This site on phosphoglycerate mutase from Rhodospirillales posed a problem of mixed chemistry. Aromatic side chains that favor burial lay among arginines and carboxylates that need water or a polar partner, and a 66-residue minibinder had to accommodate both. The structures were computer models, so every effect on binding described here is a prediction.

Target sequence: MILVRHGQSEFNVHFAKTRQDPGIADPSLTDEGRRQAAQAAEVVRAFDIRHVMASPFTRALQTAEIIAGALKLPVEIEPLVHEHAAFVCDIGTPASELGKRWPGWRFDHLPERWWPEAEEEHEMLSRCERFRDRMATAEFYDHTVIVSHWGFIRGLTGLRVTNGAVVRVAKQGEAELLHPLEAALS

Starting binder, the first parent sequence: MMTERVRRWRRRSAREVIRYLEELIEQTDDFDEVAFLQRAIEVIESGDPAAKRLMIEVLDRSGFLP

Computed backbone of the complex, before any changes:
Amino acid sequence: MILVRHGQSEFNVHFAKTRQDPGIADPSLTDEGRRQAAQAAEVVRAFDIRHVMASPFTRALQTAEIIAGALKLPVEIEPLVHEHAAFVCDIGTPASELGKRWPGWRFDHLPERWWPEAEEEHEMLSRCERFRDRMATAEFYDHTVIVSHWGFIRGLTGLRVTNGAVVRVAKQGEAELLHPLEAALS
Amino acid sequence: MMTERVRRWRRRSAREVIRYLEELIEQTDDFDEVAFLQRAIEVIESGDPAAKRLMIEVLDRSGFLP
Repeated sequence: MILVRHGQSEFNVHFAKTRQDPGIADPSLTDEGRRQAAQAAEVVRAFDIRHVMASPFTRALQTAEIIAGALKLPVEIEPLVHEHAAFVCDIGTPASELGKRWPGWRFDHLPERWWPEAEEEHEMLSRCERFRDRMATAEFYDHTVIVSHWGFIRGLTGLRVTNGAVVRVAKQGEAELLHPLEAALS
Repeated sequence: MMTERVRRWRRRSAREVIRYLEELIEQTDDFDEVAFLQRAIEVIESGDPAAKRLMIEVLDRSGFLP
């Protein structure tokens, strides 16, 4: 499976400048975040992608829209890959409102409040393992892109990645960072 | 080497580990990393030795410990 951390969001920009929680729930991508998503789309194109999944957070949906649009694929909404719920920025948009904002996308399998208020580390790790087990029997394991978050990708792989990063997870192997490649620039 | 690194960090006091995590927070502009490190501090501040031991393993597996 191929994991993508969503592109830069408005929350990341405000925090980088002020070091303070800007109080933005479910933030949208910046223009840079959109460029990062387009770069991720070009990286994943090499893997004959058949399926695109996304977290229901707006930043992940917008990233997935760009990737799936480039690949001419629909987006499947997968709540299991949501961020580690801990702070105000991890407040989601209710499923009914997502359905209005994303016409033609399916959110009817989500509860109205699909995000938890809080989640302990062990609970997030358990959620990572449930997703791994589901993917172990998936028909298109090696051809599936999953747009997710920093916390979930760290929990699943142990890797800490930047916005727009692409990680390949082999079915029985270790995780491999595909983009960006730091050593390749030196 | 991973076993020795975890053992070394487990021997440090809660205060010493927290001070190190606070330094990491100052070095990153990534809010998600800051949020994770703040949660790690809260777990260690609880004073539960088993929670501290487990959190040090999580920190090591996530590449935070030298």

All mutations were made in the binder. Each mutant was compared with the parent sequence, meaning the best design up to that point.

## Mutant 1: D32->S

Binder D32, in helix 3, formed a salt bridge with target R5 and rested against target W150, close to the target's acidic E83 and D90. Introducing D32->S was predicted to leave binding about the same, and the parent sequence stayed. Serine hydrogen-bonded to R5 and kept the W150 contact. Relief from the neighboring negative charges may have offset the lost salt bridge.

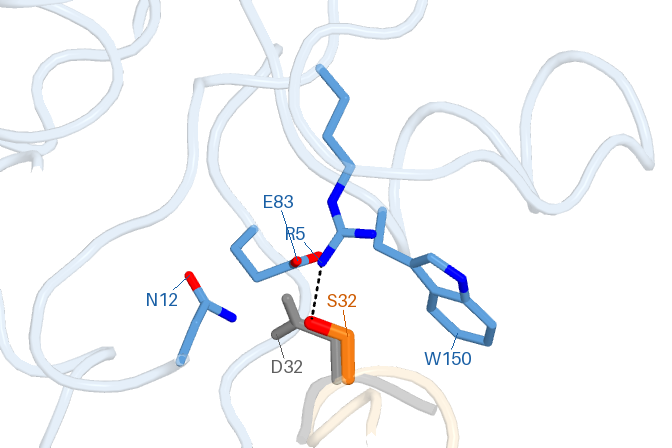
D32->S with target R5, N12, E83 and W150, showing the old side chain in gray, the new one in orange and target residues in blue. Dashes in these pictures mark polar contacts in a single prediction; the description keeps to bonds found in a majority of the models.

## Mutant 2: E33->D

Binder E33 lay against target W150 and paired with target R160. With E33->D, the modeled complex was far less stable, and the mutation was dropped. No reliable binding arrangement emerged. Aspartate has the same charge but one methylene fewer, so it may have lacked the reach to cover the tryptophan and meet the arginine.

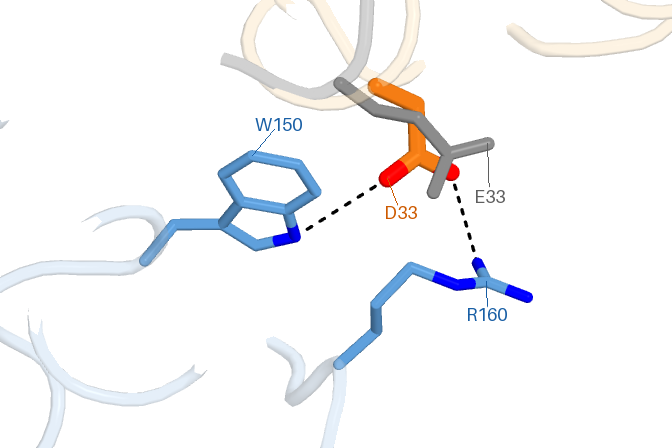
E33->D with target W150 and R160.

## Mutant 3: D30->P/F31->N/R39->N

Binder D30, in the loop before helix 3, paired with target R5. Binder F31 nestled among target F11, F15, F87 and C89, while binder R39 touched and hydrogen-bonded to target H84. Here the mutations sharply lowered predicted binding and were discarded. The mutant could not be placed with confidence, and no single change could be blamed.

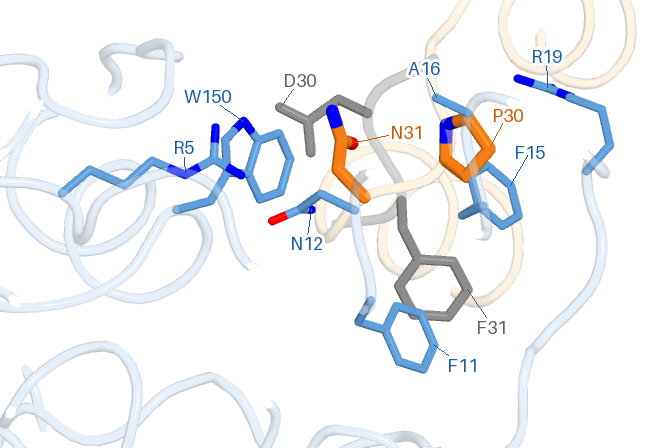
F31->N and D30->P, laid onto the parent's pose, with target R5, F11, N12, F15, A16, R19 and W150.

## Mutant 4: V58->Q

Binder V58, in helix 4, touched target E121. The V58->Q mutant was predicted to bind more tightly and became the parent sequence. Glutamine kept that contact, reached target L125 and hydrogen-bonded to target R154, which lost its hydrogen bond with binder S62. Binder L54 also settled against target E121, H122 and L125. A longer, neutral polar side chain probably suited a position between opposite charges and helped seat the helix.

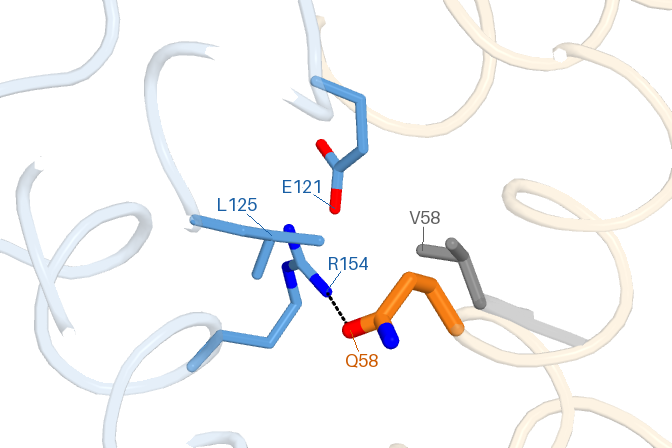
V58->Q with target E121, L125 and R154.

## Mutant 5: E23->R/F31->N/A35->G

Binder E23, in helix 2, had no lasting target contact. Binder F31 touched target F11, N12, F15, F87 and C89, and binder A35 leaned on F87. This combination gave a tighter predicted binder and became the parent sequence.

Binder N31 retained contact with the phenylalanines and hydrogen-bonded to N12. Binder G35 only grazed target A86 and F87, and binder R23 made no lasting contact. Elsewhere, binder D29 met target A16, and binder S62 hydrogen-bonded to the backbone of target G158. Smaller side chains may have allowed a closer fit, although the individual contributions were unresolved. F31->N had also appeared in mutant 3, so its companions evidently mattered.

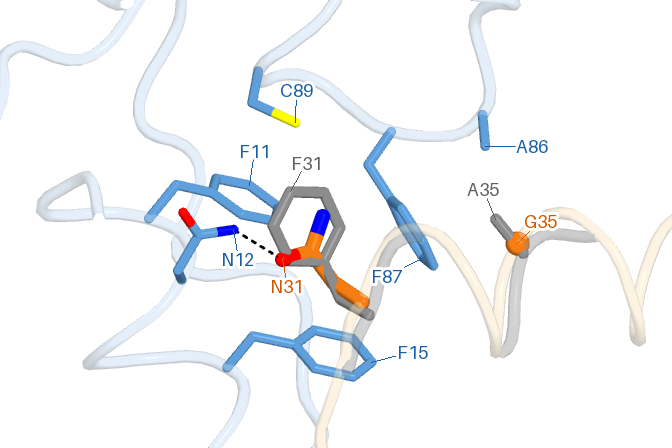
F31->N and A35->G with target F11, N12, F15, A86, F87 and C89.

## Mutant 6: E26->W/N31->Q/D32->L

Binder E26 brushed target R19, binder N31 bonded to target N12 among the phenylalanines, and binder D32 paired with target R5. In the model, these mutations greatly lowered affinity, and they were not kept. The new tryptophan and glutamine preserved their predecessors' contacts. Leucine lay against target E83 and W150 without bonding to R5, and binder Q58 lost its bond to target R154. A hydrocarbon amid charged groups was a plausible cost, though it was not tested alone.

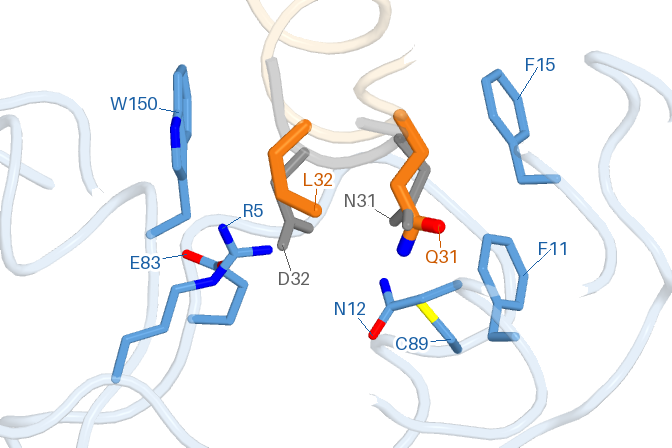
N31->Q and D32->L with target R5, F11, N12, F15, E83, C89 and W150.

## Mutant 7: Q38->D/R39->W/Q58->E

Binder Q38 skimmed target F87, and binder R39 hydrogen-bonded to target H84 and the backbone of target A85. Binder Q58 touched target E121 and L125 and bonded to target R154. Introducing these mutations was predicted to weaken binding severely, so the parent sequence remained.

Binder D38 made no lasting contact, and binder W39 lay against target E120 and E121 without the arginine's hydrogen bonds. Binder E58 lost the R154 bond and put negative charge beside E121, while binder L54 lost its contacts. Repulsion and missing hydrogen bonds probably both contributed.

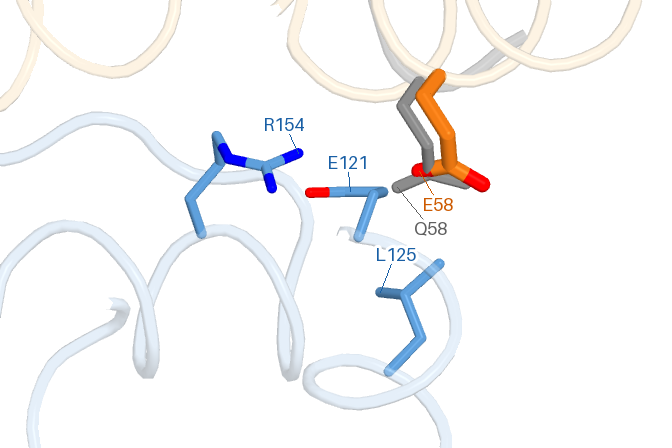
Q58->E with target E121, L125 and R154.

## Mutant 8: I25->E

Binder I25, in helix 2, hydrogen-bonded through its backbone to target R19. With I25->E, the complex was predicted to be about as stable as before, and isoleucine was retained. Glutamate made the same bond, which probably explained the tolerance, since a backbone contact needs no particular side chain.

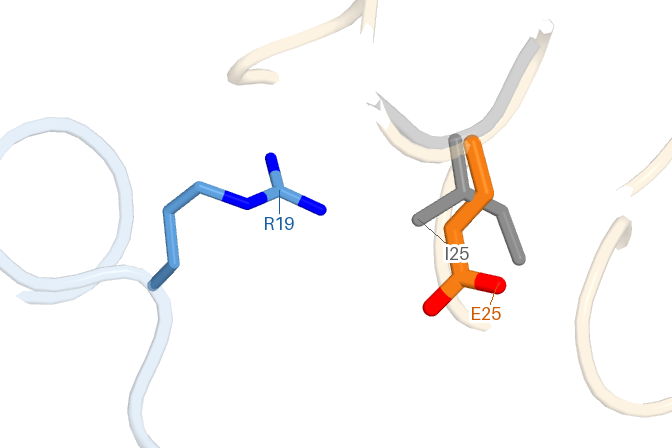
I25->E with target R19.

## Mutant 9: D29->H

Binder D29, a loop residue, rested against target A16. Here D29->H kept predicted binding steady and was not adopted. Histidine touched the same alanine, suggesting that this contact did not depend on a negative charge.

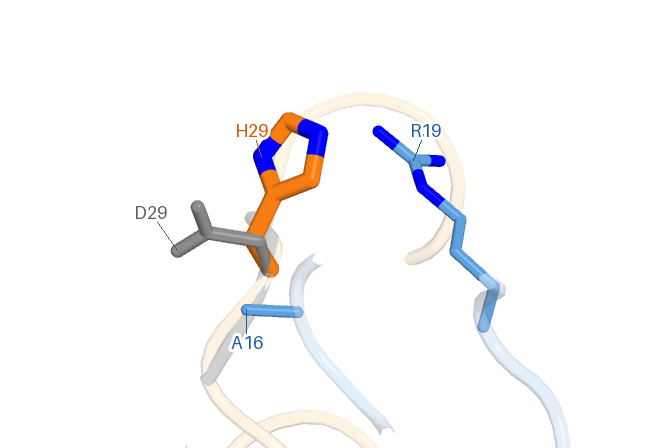
D29->H with target A16 and R19.

## Mutant 10: D32->T

Binder D32 still paired with target R5 beside target W150. The D32->T mutant was predicted to bind less tightly and was set aside. Threonine kept the W150 contact but did not bond to R5, and binder Q58 lost its bond to target R154. Since serine had been tolerated, threonine's extra methyl group may have prevented its hydroxyl from facing R5.

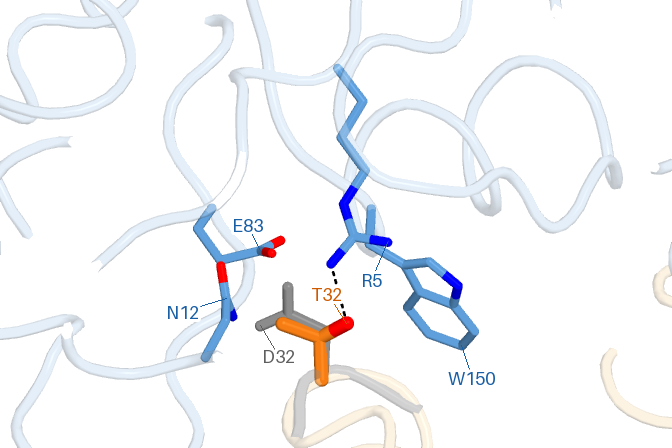
D32->T with target R5, N12, E83 and W150.

## Mutant 11: N31->D/R61->Q/S62->K

Binder N31 bonded to target N12. In helix 4, binder R61 lay near target R132, touched target G158 and bonded to the backbone of target G155 and L156. Binder S62 sat against target R154 and R160, bonding to the G158 backbone and, through its own backbone, to R160. The resulting mutant was a far looser predicted binder and was dropped. Its position on the target was uncertain. Possible costs included a carboxylate among aromatic rings and a lysine beside arginines.

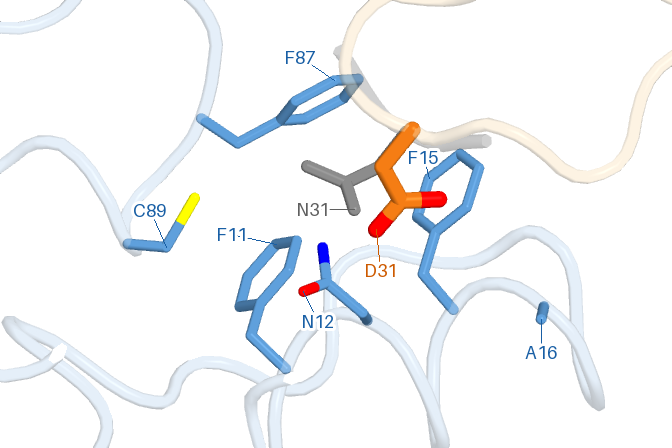
N31->D, laid onto the parent's pose, with target F11, N12, F15, A16, F87 and C89.

## Mutant 12: E26->N/R39->Q/L54->Y

Binder E26 grazed target R19, binder R39 engaged target H84 and A85, and binder L54 fitted against target E121, H122 and L125. According to the model, the mutations probably lowered affinity, and none was kept.

Asparagine still grazed R19, glutamine held only the A85 backbone bond, and tyrosine touched only E121. Binder Q58 lost contact with L125 and its bond to target R154, which bonded to binder S62 instead. The bulkier tyrosine may have unseated helix 4, with the loss of H84 adding to the cost.

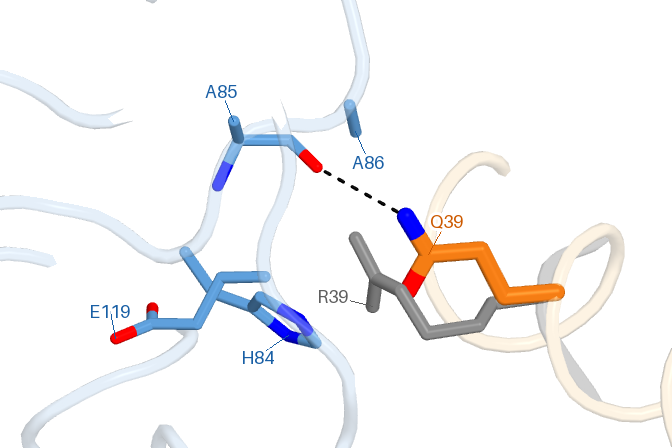
R39->Q with target H84, A85, A86 and E119.

## Mutant 13: D30->Q

Binder D30 formed a salt bridge with target R5. Introducing D30->Q left predicted binding essentially intact, and the parent sequence stayed. Glutamine gave up the bridge and only brushed target F15, while binder V34 gained contact with target F87. Binder D32 still paired with R5, perhaps making the D30 bridge dispensable. The bond from binder Q58 to target R154 also disappeared, so its loss alone was unlikely to explain the earlier declines.

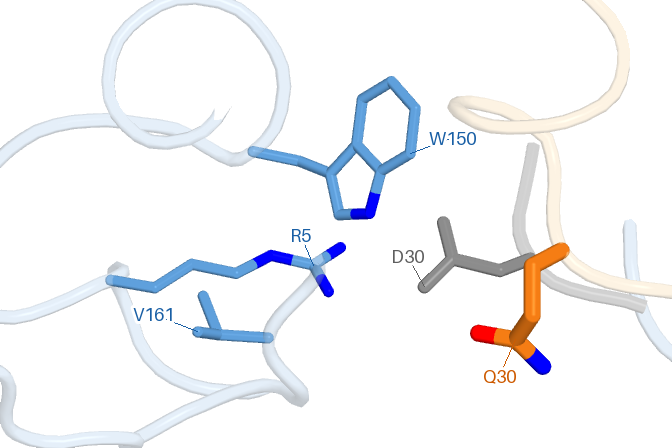
D30->Q with target R5, W150 and V161.

## Mutant 14: E26->D

Binder E26 made only glancing contact with target R19. With E26->D, the modeled complex was about as stable as before, and the mutation was not carried forward. Aspartate was equally peripheral. Unlike at binder position 33, shortening the acid apparently cost little because little depended on its reach.

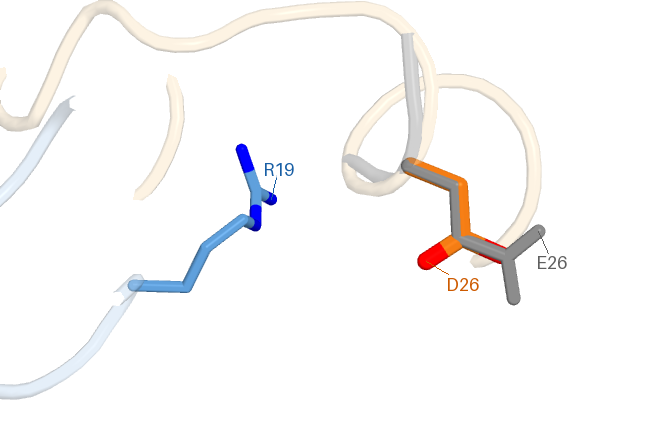
E26->D with target R19.

## Mutant 15: D32->R/R61->K/S62->T

Binder D32 paired with target R5, binder R61 bonded to the backbone of target G155 and L156, and binder S62 bonded to that of target G158. Here the mutations greatly reduced predicted binding and were discarded.

Binder R32 formed salt bridges with target E83 and D90, but lost R5 and approached the positive charge of target R59. Lysine and threonine both lost the bonds to the target's backbone, and binder F64 left target W150. The new salt bridges apparently could not compensate for these combined losses.

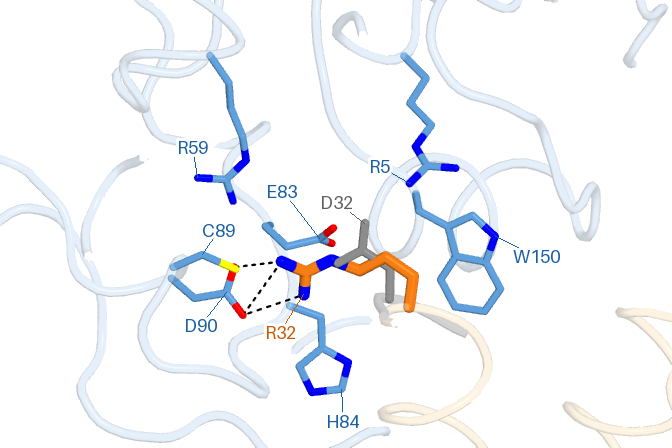
D32->R with target R5, R59, E83, H84, C89, D90 and W150.

## Mutant 16: D29->I/E33->R/R39->S

Binder D29 touched target A16, binder E33 engaged target W150 and R160, and binder R39 bonded to target H84 and A85. This mutant was predicted to bind far less tightly and was not kept. The model found no convincing placement. Charge reversal beside R160 was a likely contributor, although serine would also have lacked the reach of R39.

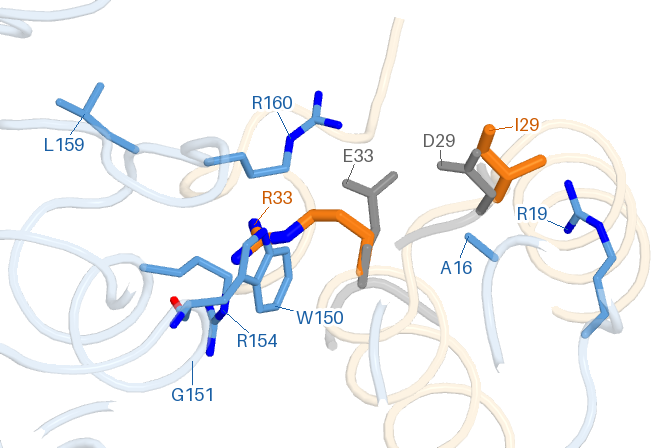
E33->R and D29->I, laid onto the parent's pose, with target A16, R19, W150, G151, R154, L159 and R160.

## What the target favored

Mutant 5 was the best design overall, carrying E23->R/F31->N/A35->G/V58->Q relative to the start. It was predicted to bind more tightly than the starting binder, with a confidently modeled interface.

Final sequence: MMTERVRRWRRRSAREVIRYLERLIEQTDDNDEVGFLQRAIEVIESGDPAAKRLMIEQLDRSGFLP

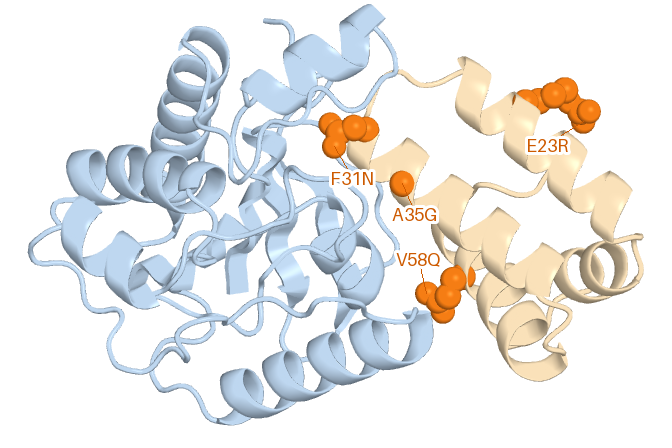
The whole final complex, with the target in pale blue, the binder in pale orange and side chains that differ from the start as orange spheres.

In binder helix 3, the predictions favored glutamate at 33, long enough to span target W150 and R160, and aspartate or serine at 32 to meet target R5. Binder F36 and F64 supplied aromatic contact with W150, though neither was varied. Asparagine at 31 suited target N12 and its neighboring phenylalanines when accompanied by binder R23 and G35. Arginine at 39 reached target H84 and A85, and every mutant replacing it fared worse, always alongside other changes.

In binder helix 4, the predictions favored neutral, polar glutamine at 58, with leucine at 54 against target E121, H122 and L125. Binder R61 and S62 supplied hydrogen bonds to the target's backbone. Binder positions 25, 26, 29 and 30 each tolerated a substitution without predicted gain.

The clearest changes to avoid were a shorter acid at binder position 33 and threonine at 32. Combined mutants also argued, less directly, against bulky residues at 32 or 54, an acid at 31 or 58, and positive charge at 33 or 62.